# A helical minibinder against very short patch repair endonuclease

The starting design is a 74-residue minibinder that lays two helices across a largely loop-built surface of very short patch repair endonuclease, a DNA repair enzyme from Enterobacterales.

Starting design: DEPEEIFDELFEKFEKRADAQMDLYDAEEEANASSSGSSSLEFDEELEDELMKELEKFYDEFLDEAEEYYERNR

Target: MADVHSSAIRSKNMKAIRNCDTAIEIKLAAILEDAGFQFRTQVKELPGKPDFVIDEYRKIIFTHGCFWHHHECYLFKVPMTRTEFWMNKLGKNVLRDIAINEKLRSDGWHVMVIWECAIKGRFRLPAQELSERIEEWICAGSGSVEIDTKGIHNKNV

Folding the sequences together gives this model.
């Protein structure tokens, strides 16, 4: 059995895992723990209150609900009632997401967004693929990226 | 087809819950505007945040129900 991280790292990660609120956050925390990364969760002092921060690599990971962040995928439906309210609210969320990414990038952070559709649902990525893409990016990636049902993509363009 | 029909049905259920909650928000906002003047914008922002938290909860429940259906059927 290969030991991929120290006992001290496991101890700190268990505190961060206890702070996770959603099943998606718990799943991602387990991926980061198994890969041996030390991370923080619910980091309220950073723009956008990132779900995960891996300080050693200057990496931030957000998980985005596909409806709430207007991801153009099968999980997104335009509500039939109060449509103008919904589209205005979701549009403001998109603008806020863009501003947060720009601010974090200007502060020297590298940012990944993992879309809900990549993690759950019928078109989710295989668990091993998701884990490998996250680990590879944390160790050697840079810039702004996102993970959806088709894998990992650069957002710098 | 059938999975998309269930998703649509459950999403409609979410929409109905959300609409009912927004009706309560609208009524509370109107009552506040009628009786108060000075803090209506700050109250409206706080009230909207509470509404959005409830709507997020409703959406999560809808998606969990849809996911359970997919897990049972495929």
């Amino acid at each position: 059995m290969a030991d991929v991280h120290s006992s001290a790292i496991r101890s700190k990660n268990m505190k961060a895992i206890r702070n996770c609120d959603t099943a998606i956050e718990i799943k991602l925390a387990a991926i980061l723990e198994d890969a041996g990364f030390q991370f923080r969760t619910q980091v309220k002092e950073l723009p956008g209150k990132p779900d995960f921060v891996i300080d050693e690599y200057r990496k931030i990971i957000f998980t985005h609900g596909c409806f709430w962040h207007h991801h153009e995928c099968y999980l997104f439906k335009v509500p039939m009632t109060r449509t103008e309210f919904w589209m205005n609210k979701l549009g403001k969320n998109v603008l806020r997401d863009i501003a947060i990414n720009e601010k974090l990038r200007s502060d020297g952070w590298h940012v990944m967004v993992i879309w809900e559709c990549a993690i759950k649902g019928r078109f989710r990525l295989p668990a091993q693929e998701l884990s490998e893409r996250i680990e590879e990016w944390i160790c050697a990636g840079s810039g702004s990226v996102e993970i959806d049902t088709k894998g990992i993509h650069n957002k710098n363009v | 087809d059938e999975p998309e029909e269930i998703f649509d049905e459950l999403f409609e259920k979410f929409e109905k819950r959300a609409d009912a909650q927004m009706d309560l928000y609208d009524a509370e906002e109107e009552a506040n505007a009628s009786s108060s003047g000075s803090s209506s914008l700050e109250f409206d922002e706080e009230l909207e945040d509470e509404l959005m938290k409830e709507l997020e909860k409703f959406y999560d429940e809808f998606l969990d129900e849809a996911e359970e259906y997919y897990e049972r059927n495929r």

On the binder's first helix, Phe7, Phe11, Phe14 and Met22 cover a strip of the target running from Leu75 and Phe67 to Phe85 and Trp86. On the second, Met52, Leu55 and Tyr59 meet the target's Phe67, Trp68 and Trp86. Around them, acidic binder residues pair with target lysines and arginines. Every structure here, and every gain, loss or lack of effect, is computed rather than measured. All mutations are in the binder.

1. Glu15→Leu replaces a first-helix residue that rests on target Pro79 and hydrogen-bonds to the backbone of target Met80. Predicted binding is stronger, and the mutation is kept. Leucine gives up the hydrogen bond but stays against Pro79, whose nonpolar ring probably suits a hydrocarbon neighbour better than a charged one.

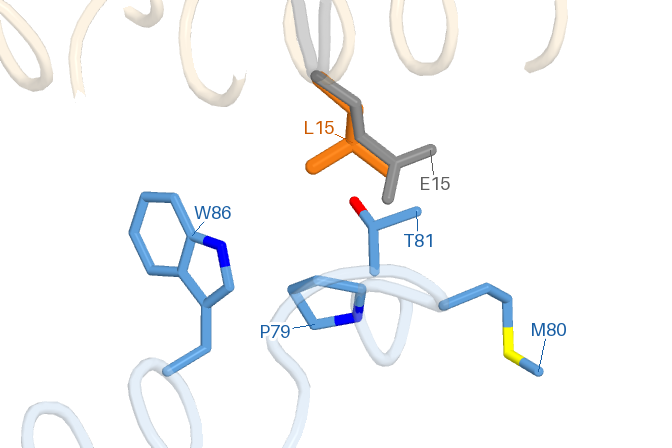
Glu15→Leu, with the old side chain in gray, the new one in orange and target Pro79, Met80, Thr81 and Trp86 in blue. Each close-up shows one of several predicted models, with close polar atoms joined by dashes; the text follows the consensus of the predictions, so the two can differ.

2. Tyr70→Thr/Arg74→Gln alters the binder's C-terminal end, where Tyr70 lies against target Gly121 and Arg122, and Arg74 sits near the like charge of target Arg124. The variant is a far poorer predicted binder and is dropped. Neither new residue holds a contact, and binder Glu56 and Tyr59 lose target Trp68 while Leu55 leaves target Trp86. This wider shift may explain the loss, which cannot be assigned to either mutation.

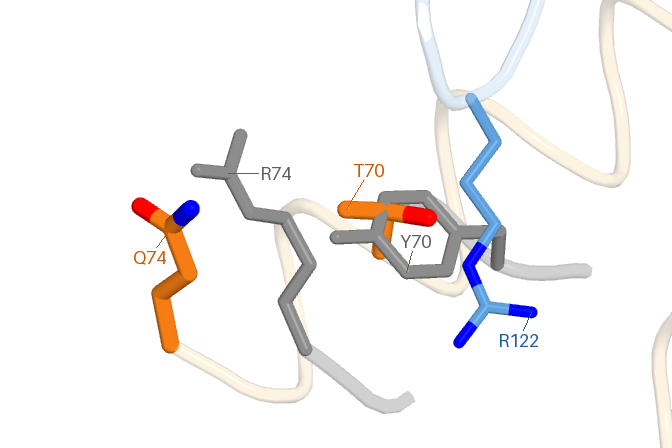
Tyr70→Thr/Arg74→Gln near target Arg122, with the old binder laid onto the new pose.

3. Glu48→Phe/Glu56→Asp changes two second-helix residues: the first forms a salt bridge with target Lys89, and the second leans on target Trp68. By the model, this design is much less likely to bind, and it is discarded. It has no reliable placement on the target. Losing the charge pair, shortening the side chain beside Trp68, or both could be responsible.

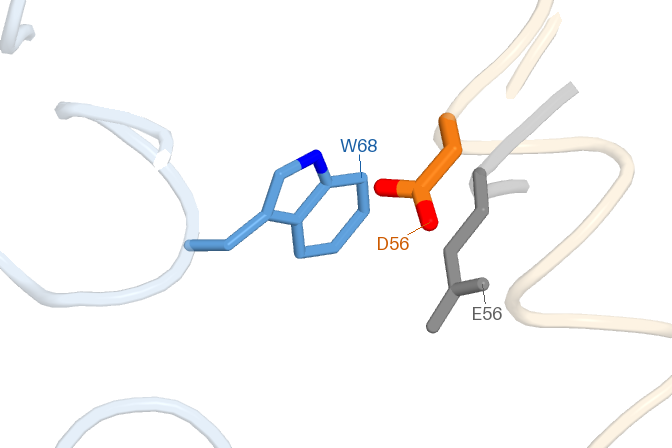
Glu56→Asp beside target Trp68.

4. Tyr70→Leu/Glu71→Phe removes the ring lying on target Gly121 and Arg122, along with a salt bridge to target Arg124. Predicted binding is about the same, so the best design so far stands. Leu70 makes no lasting contact, but Phe71 now covers Gly121 and Arg122, suggesting that one aromatic ring stands in for the other.

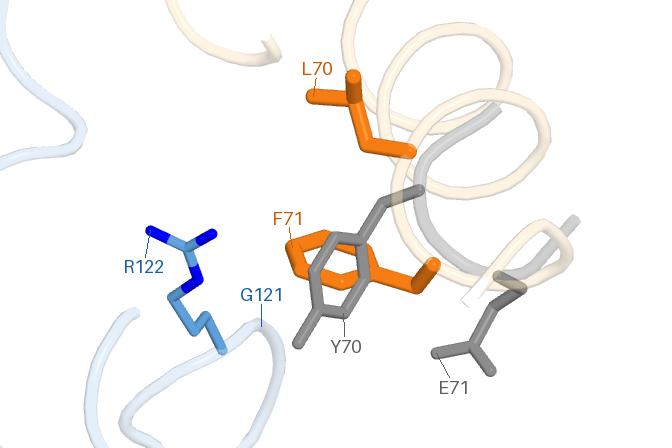
Tyr70→Leu/Glu71→Phe with target Gly121 and Arg122, the old binder superimposed on the new pose.

5. Pro3→His/Tyr59→His involves both helices. Pro3 at this point only grazes target Arg122, while Tyr59 sits against target Phe67 and Trp68. The result is a better predicted binder, and both mutations carry forward. His3 settles against Arg122, and His59 keeps both aromatic partners with a smaller ring. The fuller contact at Arg122 is a plausible source of the gain, though the two effects are not separated.

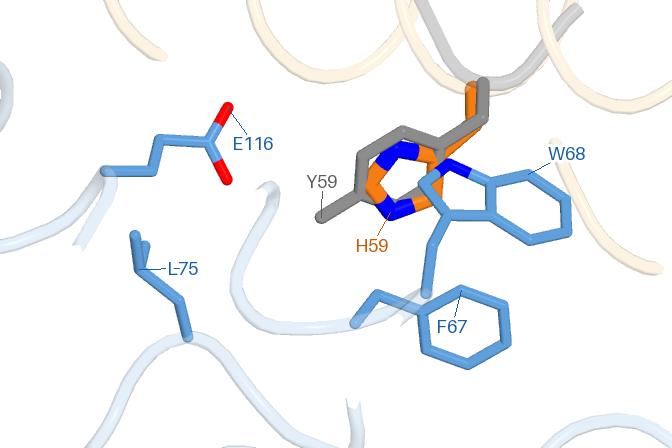
Tyr59→His among target Phe67, Trp68, Leu75 and Glu116.

6. Met22→Phe/Phe58→Leu replaces a methionine nestled against target Arg82, Phe85 and Trp86, and a second-helix residue with no stable target contact. Predicted binding hardly moves, and neither is retained. Phe22 touches the same residues and Leu58 stays off the target, so the ring seems to offer nothing that methionine lacks.

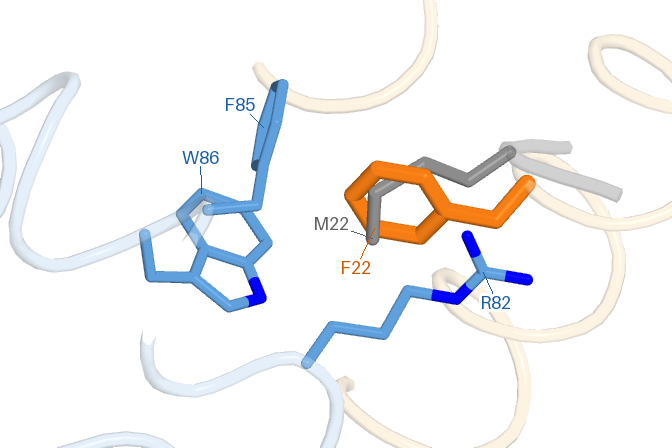
Met22→Phe with target Arg82, Phe85 and Trp86.

7. Leu63→Met/Tyr70→Val falls late in the second helix, where Leu63 brushes target Glu116 and Lys120 and Tyr70 rests on target Arg122. The model rates this design more likely to bind, making it the best design so far. Met63 reaches target Leu75, Val70 only skims target Gly121, Arg122 and Arg124, and binder Glu67 regains contact with Lys120. The flexible methionine's new hydrophobic contact may drive the gain, although valine could contribute. A ring at position 70 is evidently dispensable here.

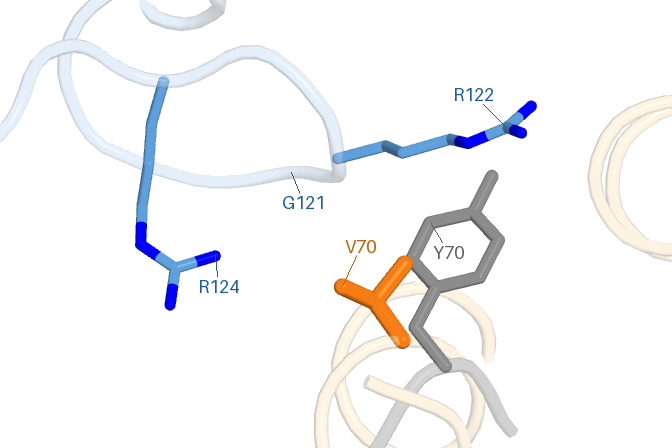
Tyr70→Val near target Gly121, Arg122 and Arg124.

8. Asp8→Leu/Asp19→Pro takes two acids from the first helix, one salt-bridged to target Lys77 and the other hydrogen-bonded to target Thr81. Predicted binding is far weaker, and the pair is rejected. The model finds no convincing bound arrangement. Neither replacement can make those polar interactions, and proline, which lacks a backbone amide hydrogen, may also distort the helix.

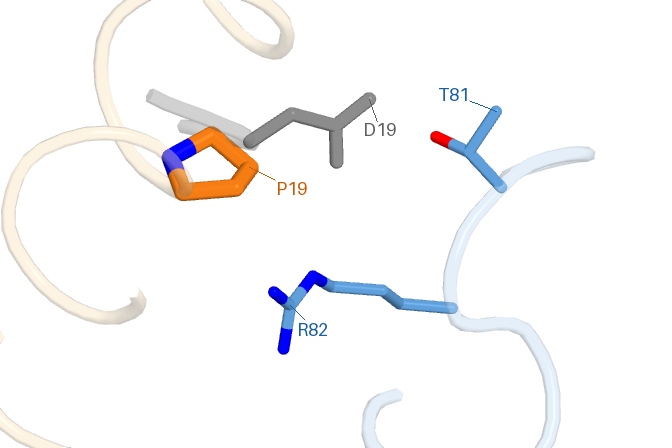
Asp19→Pro near target Thr81 and Arg82, with the variant laid onto the earlier design's pose.

9. Met22→Phe/Glu56→Phe puts rings where methionine meets target Arg82, Phe85 and Trp86 and where glutamate meets target Trp68. The variant is a comparable predicted binder and is not adopted. Both phenylalanines inherit the old partners, and binder Glu67 gains a salt bridge to target Arg124. Extra aromatic bulk appears to fit without helping.

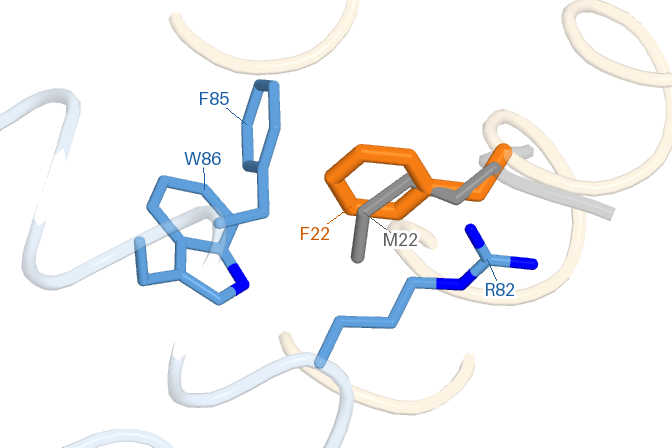
Met22→Phe beside target Arg82, Phe85 and Trp86.

10. Glu56→Phe alone replaces the glutamate lying along target Trp68. Predicted binding is essentially unchanged, and glutamate stays. Phe56 keeps that contact, while binder Leu55 also reaches target Phe85. Glutamate's methylene groups may already supply the useful packing here.

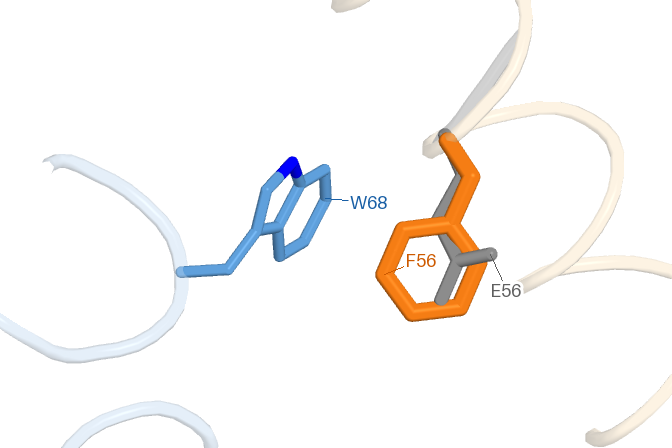
Glu56→Phe next to target Trp68.

11. Phe58→Leu/Arg72→Ala trims two second-helix residues that have no consistent contact with the target. By the model, binding is about as likely as before, and the step is not carried forward. Both positions remain outside the interface, which probably explains their tolerance.

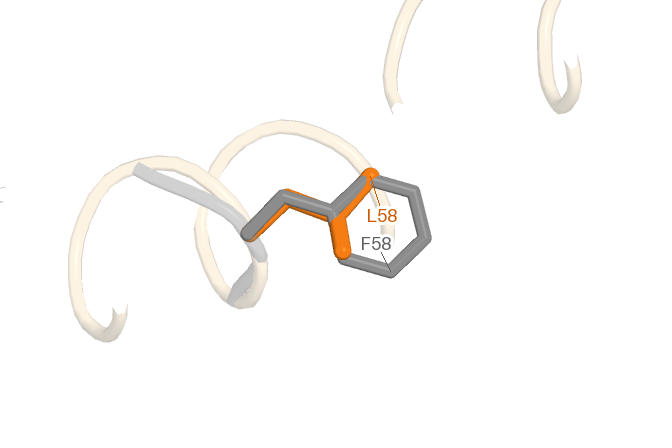
Phe58→Leu, with no target residue close enough to be drawn.

12. Glu56→Phe/Ala66→Tyr combines the change beside target Trp68 with enlargement of an alanine that has no regular target partner. Predicted binding stays level, so neither is kept. Phe56 again lies on Trp68, and Tyr66 glances off target Tyr74, Leu75, Gly121 and Arg122, perhaps too lightly to matter.

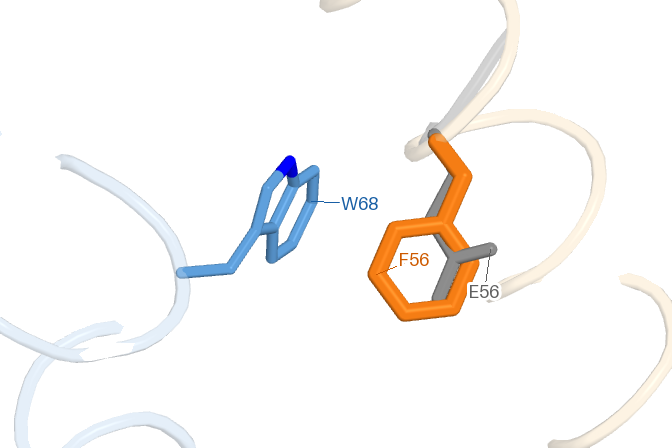
Glu56→Phe and target Trp68.

13. His3→Met swaps the ring against target Arg122 for a flexible, nonpolar chain. This is a much poorer predicted binder, and histidine remains. Met3 still touches Arg122, so the local contacts do not explain the drop. Farther away, binder Met52, Leu55 and Glu56 lose target Lys89, Trp86 and Trp68 respectively while other contacts form, which suggests a less favorable seating of the binder.

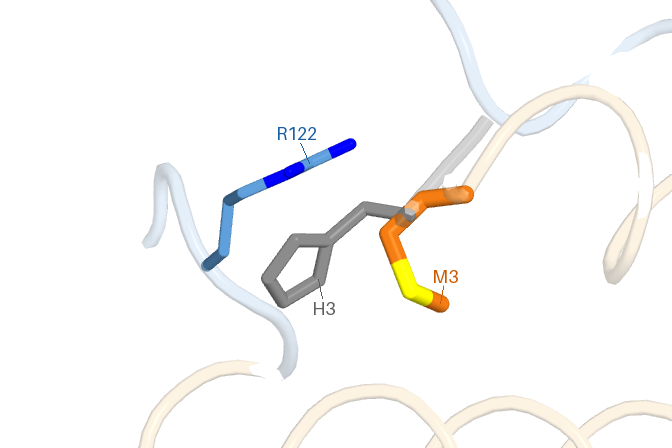
His3→Met beside target Arg122.

14. Leu55→Gly removes the second-helix side chain that presses on target Trp86. The design is far less likely to bind, by the model, and is set aside. No dependable complex emerges. Glycine probably leaves a gap beside the tryptophan and may loosen the helix too.

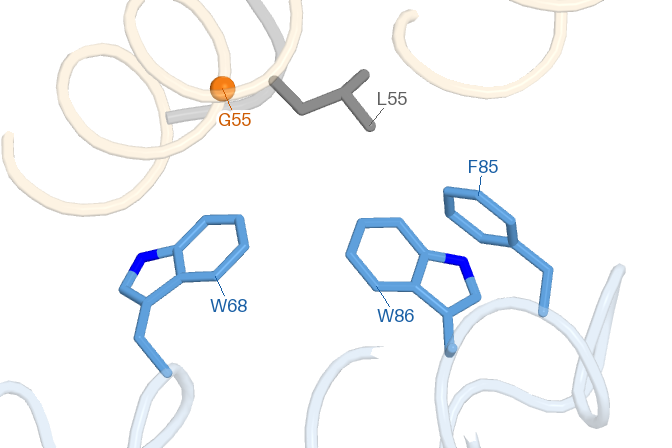
Leu55→Gly with target Trp68, Phe85 and Trp86, the variant superimposed on the earlier design's pose.

15. Glu71→Tyr replaces the acid paired with target Arg124. Predicted binding is much the same, and the best design so far is unchanged. Tyr71 finds no steady partner, while binder Val70 settles on target Gly121. This peripheral salt bridge seems to contribute little.

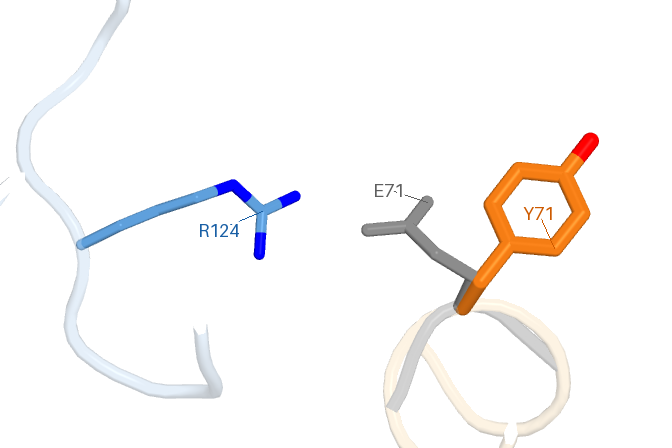
Glu71→Tyr near target Arg124.

16. Met22→Phe/Glu28→Lys revisits the methionine against target Arg82, Phe85 and Trp86 and reverses a first-helix charge that has no stable target contact. The result is a similar predicted binder and is not retained. Phe22 keeps methionine's neighbours, and Lys28 stays unengaged, presumably why its charge matters little.

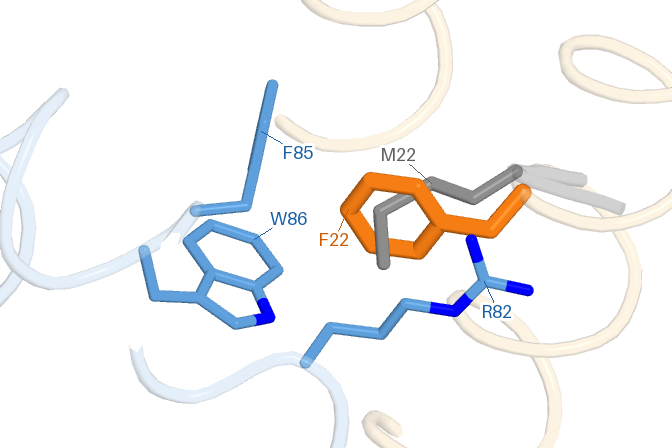
Met22→Phe among target Arg82, Phe85 and Trp86.

17. Asp23→Glu/Leu55→Ile lengthens an acid salt-bridged to target Arg82 and reshapes the side chain on target Trp86. There is no clear change in predicted binding, and neither is adopted. Glu23 only brushes Arg82, while Ile55 holds Trp86. Isoleucine likely preserves the needed bulk, and binder Asp26, which also pairs with Arg82, may cover for the lost bridge.

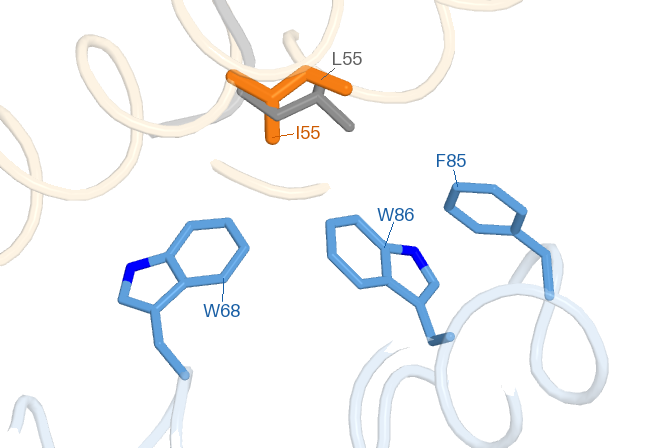
Leu55→Ile with target Trp68, Phe85 and Trp86.

18. Leu55→Ala cuts the side chain on target Trp86 down to a methyl group. Predicted binding is much weaker, and leucine stays. The model cannot place this variant with confidence. Because alanine favors helices, lost hydrophobic bulk is the likeliest explanation for both this result and the glycine one.

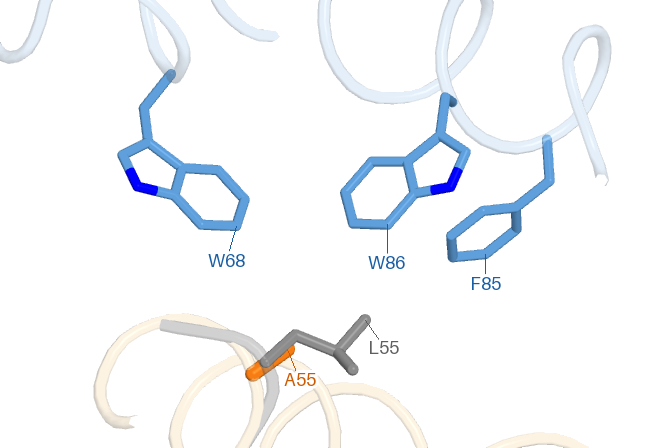
Leu55→Ala near target Trp68, Phe85 and Trp86, with the variant laid onto the earlier design's pose.

The best design overall comes from step 7 and carries Pro3→His/Glu15→Leu/Tyr59→His/Leu63→Met/Tyr70→Val. It is a far better predicted binder than the starting design, with a confidently modelled interface.

Final design: DEHEEIFDELFEKFLKRADAQMDLYDAEEEANASSSGSSSLEFDEELEDELMKELEKFHDEFMDEAEEYVERNR

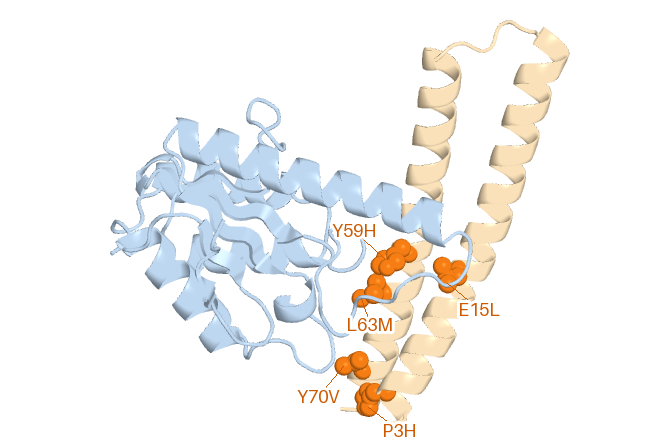
The whole final complex, with the target in pale blue, the binder in pale orange and the side chains that differ from the start as orange spheres.

Against this target, the predictions favor a hydrophobic face edged with acids. Binder position 55 needs a bulky aliphatic side chain, leucine or isoleucine, on target Trp86, and position 15 does better with leucine than glutamate against target Pro79. Binder Phe7, Phe11 and Phe14 supply further packing, though they are untested. Methionine or phenylalanine serves at position 22, and glutamate or phenylalanine at 56. Histidine is strongly preferred to methionine at position 3, beside target Arg122. Binder His59, on target Phe67 and Trp68, and Met63, on target Leu75, are supported only as members of paired mutations, as is Val70.

The predictions also favor keeping the acids that face target Lys77, Thr81 and Lys89, again on paired evidence, whereas the bridge to target Arg124 appears expendable. They argue against glycine or alanine at position 55 and, less directly, proline in the middle of the first helix, and they show no benefit from extra aromatic rings at positions 22, 56, 66 or 71.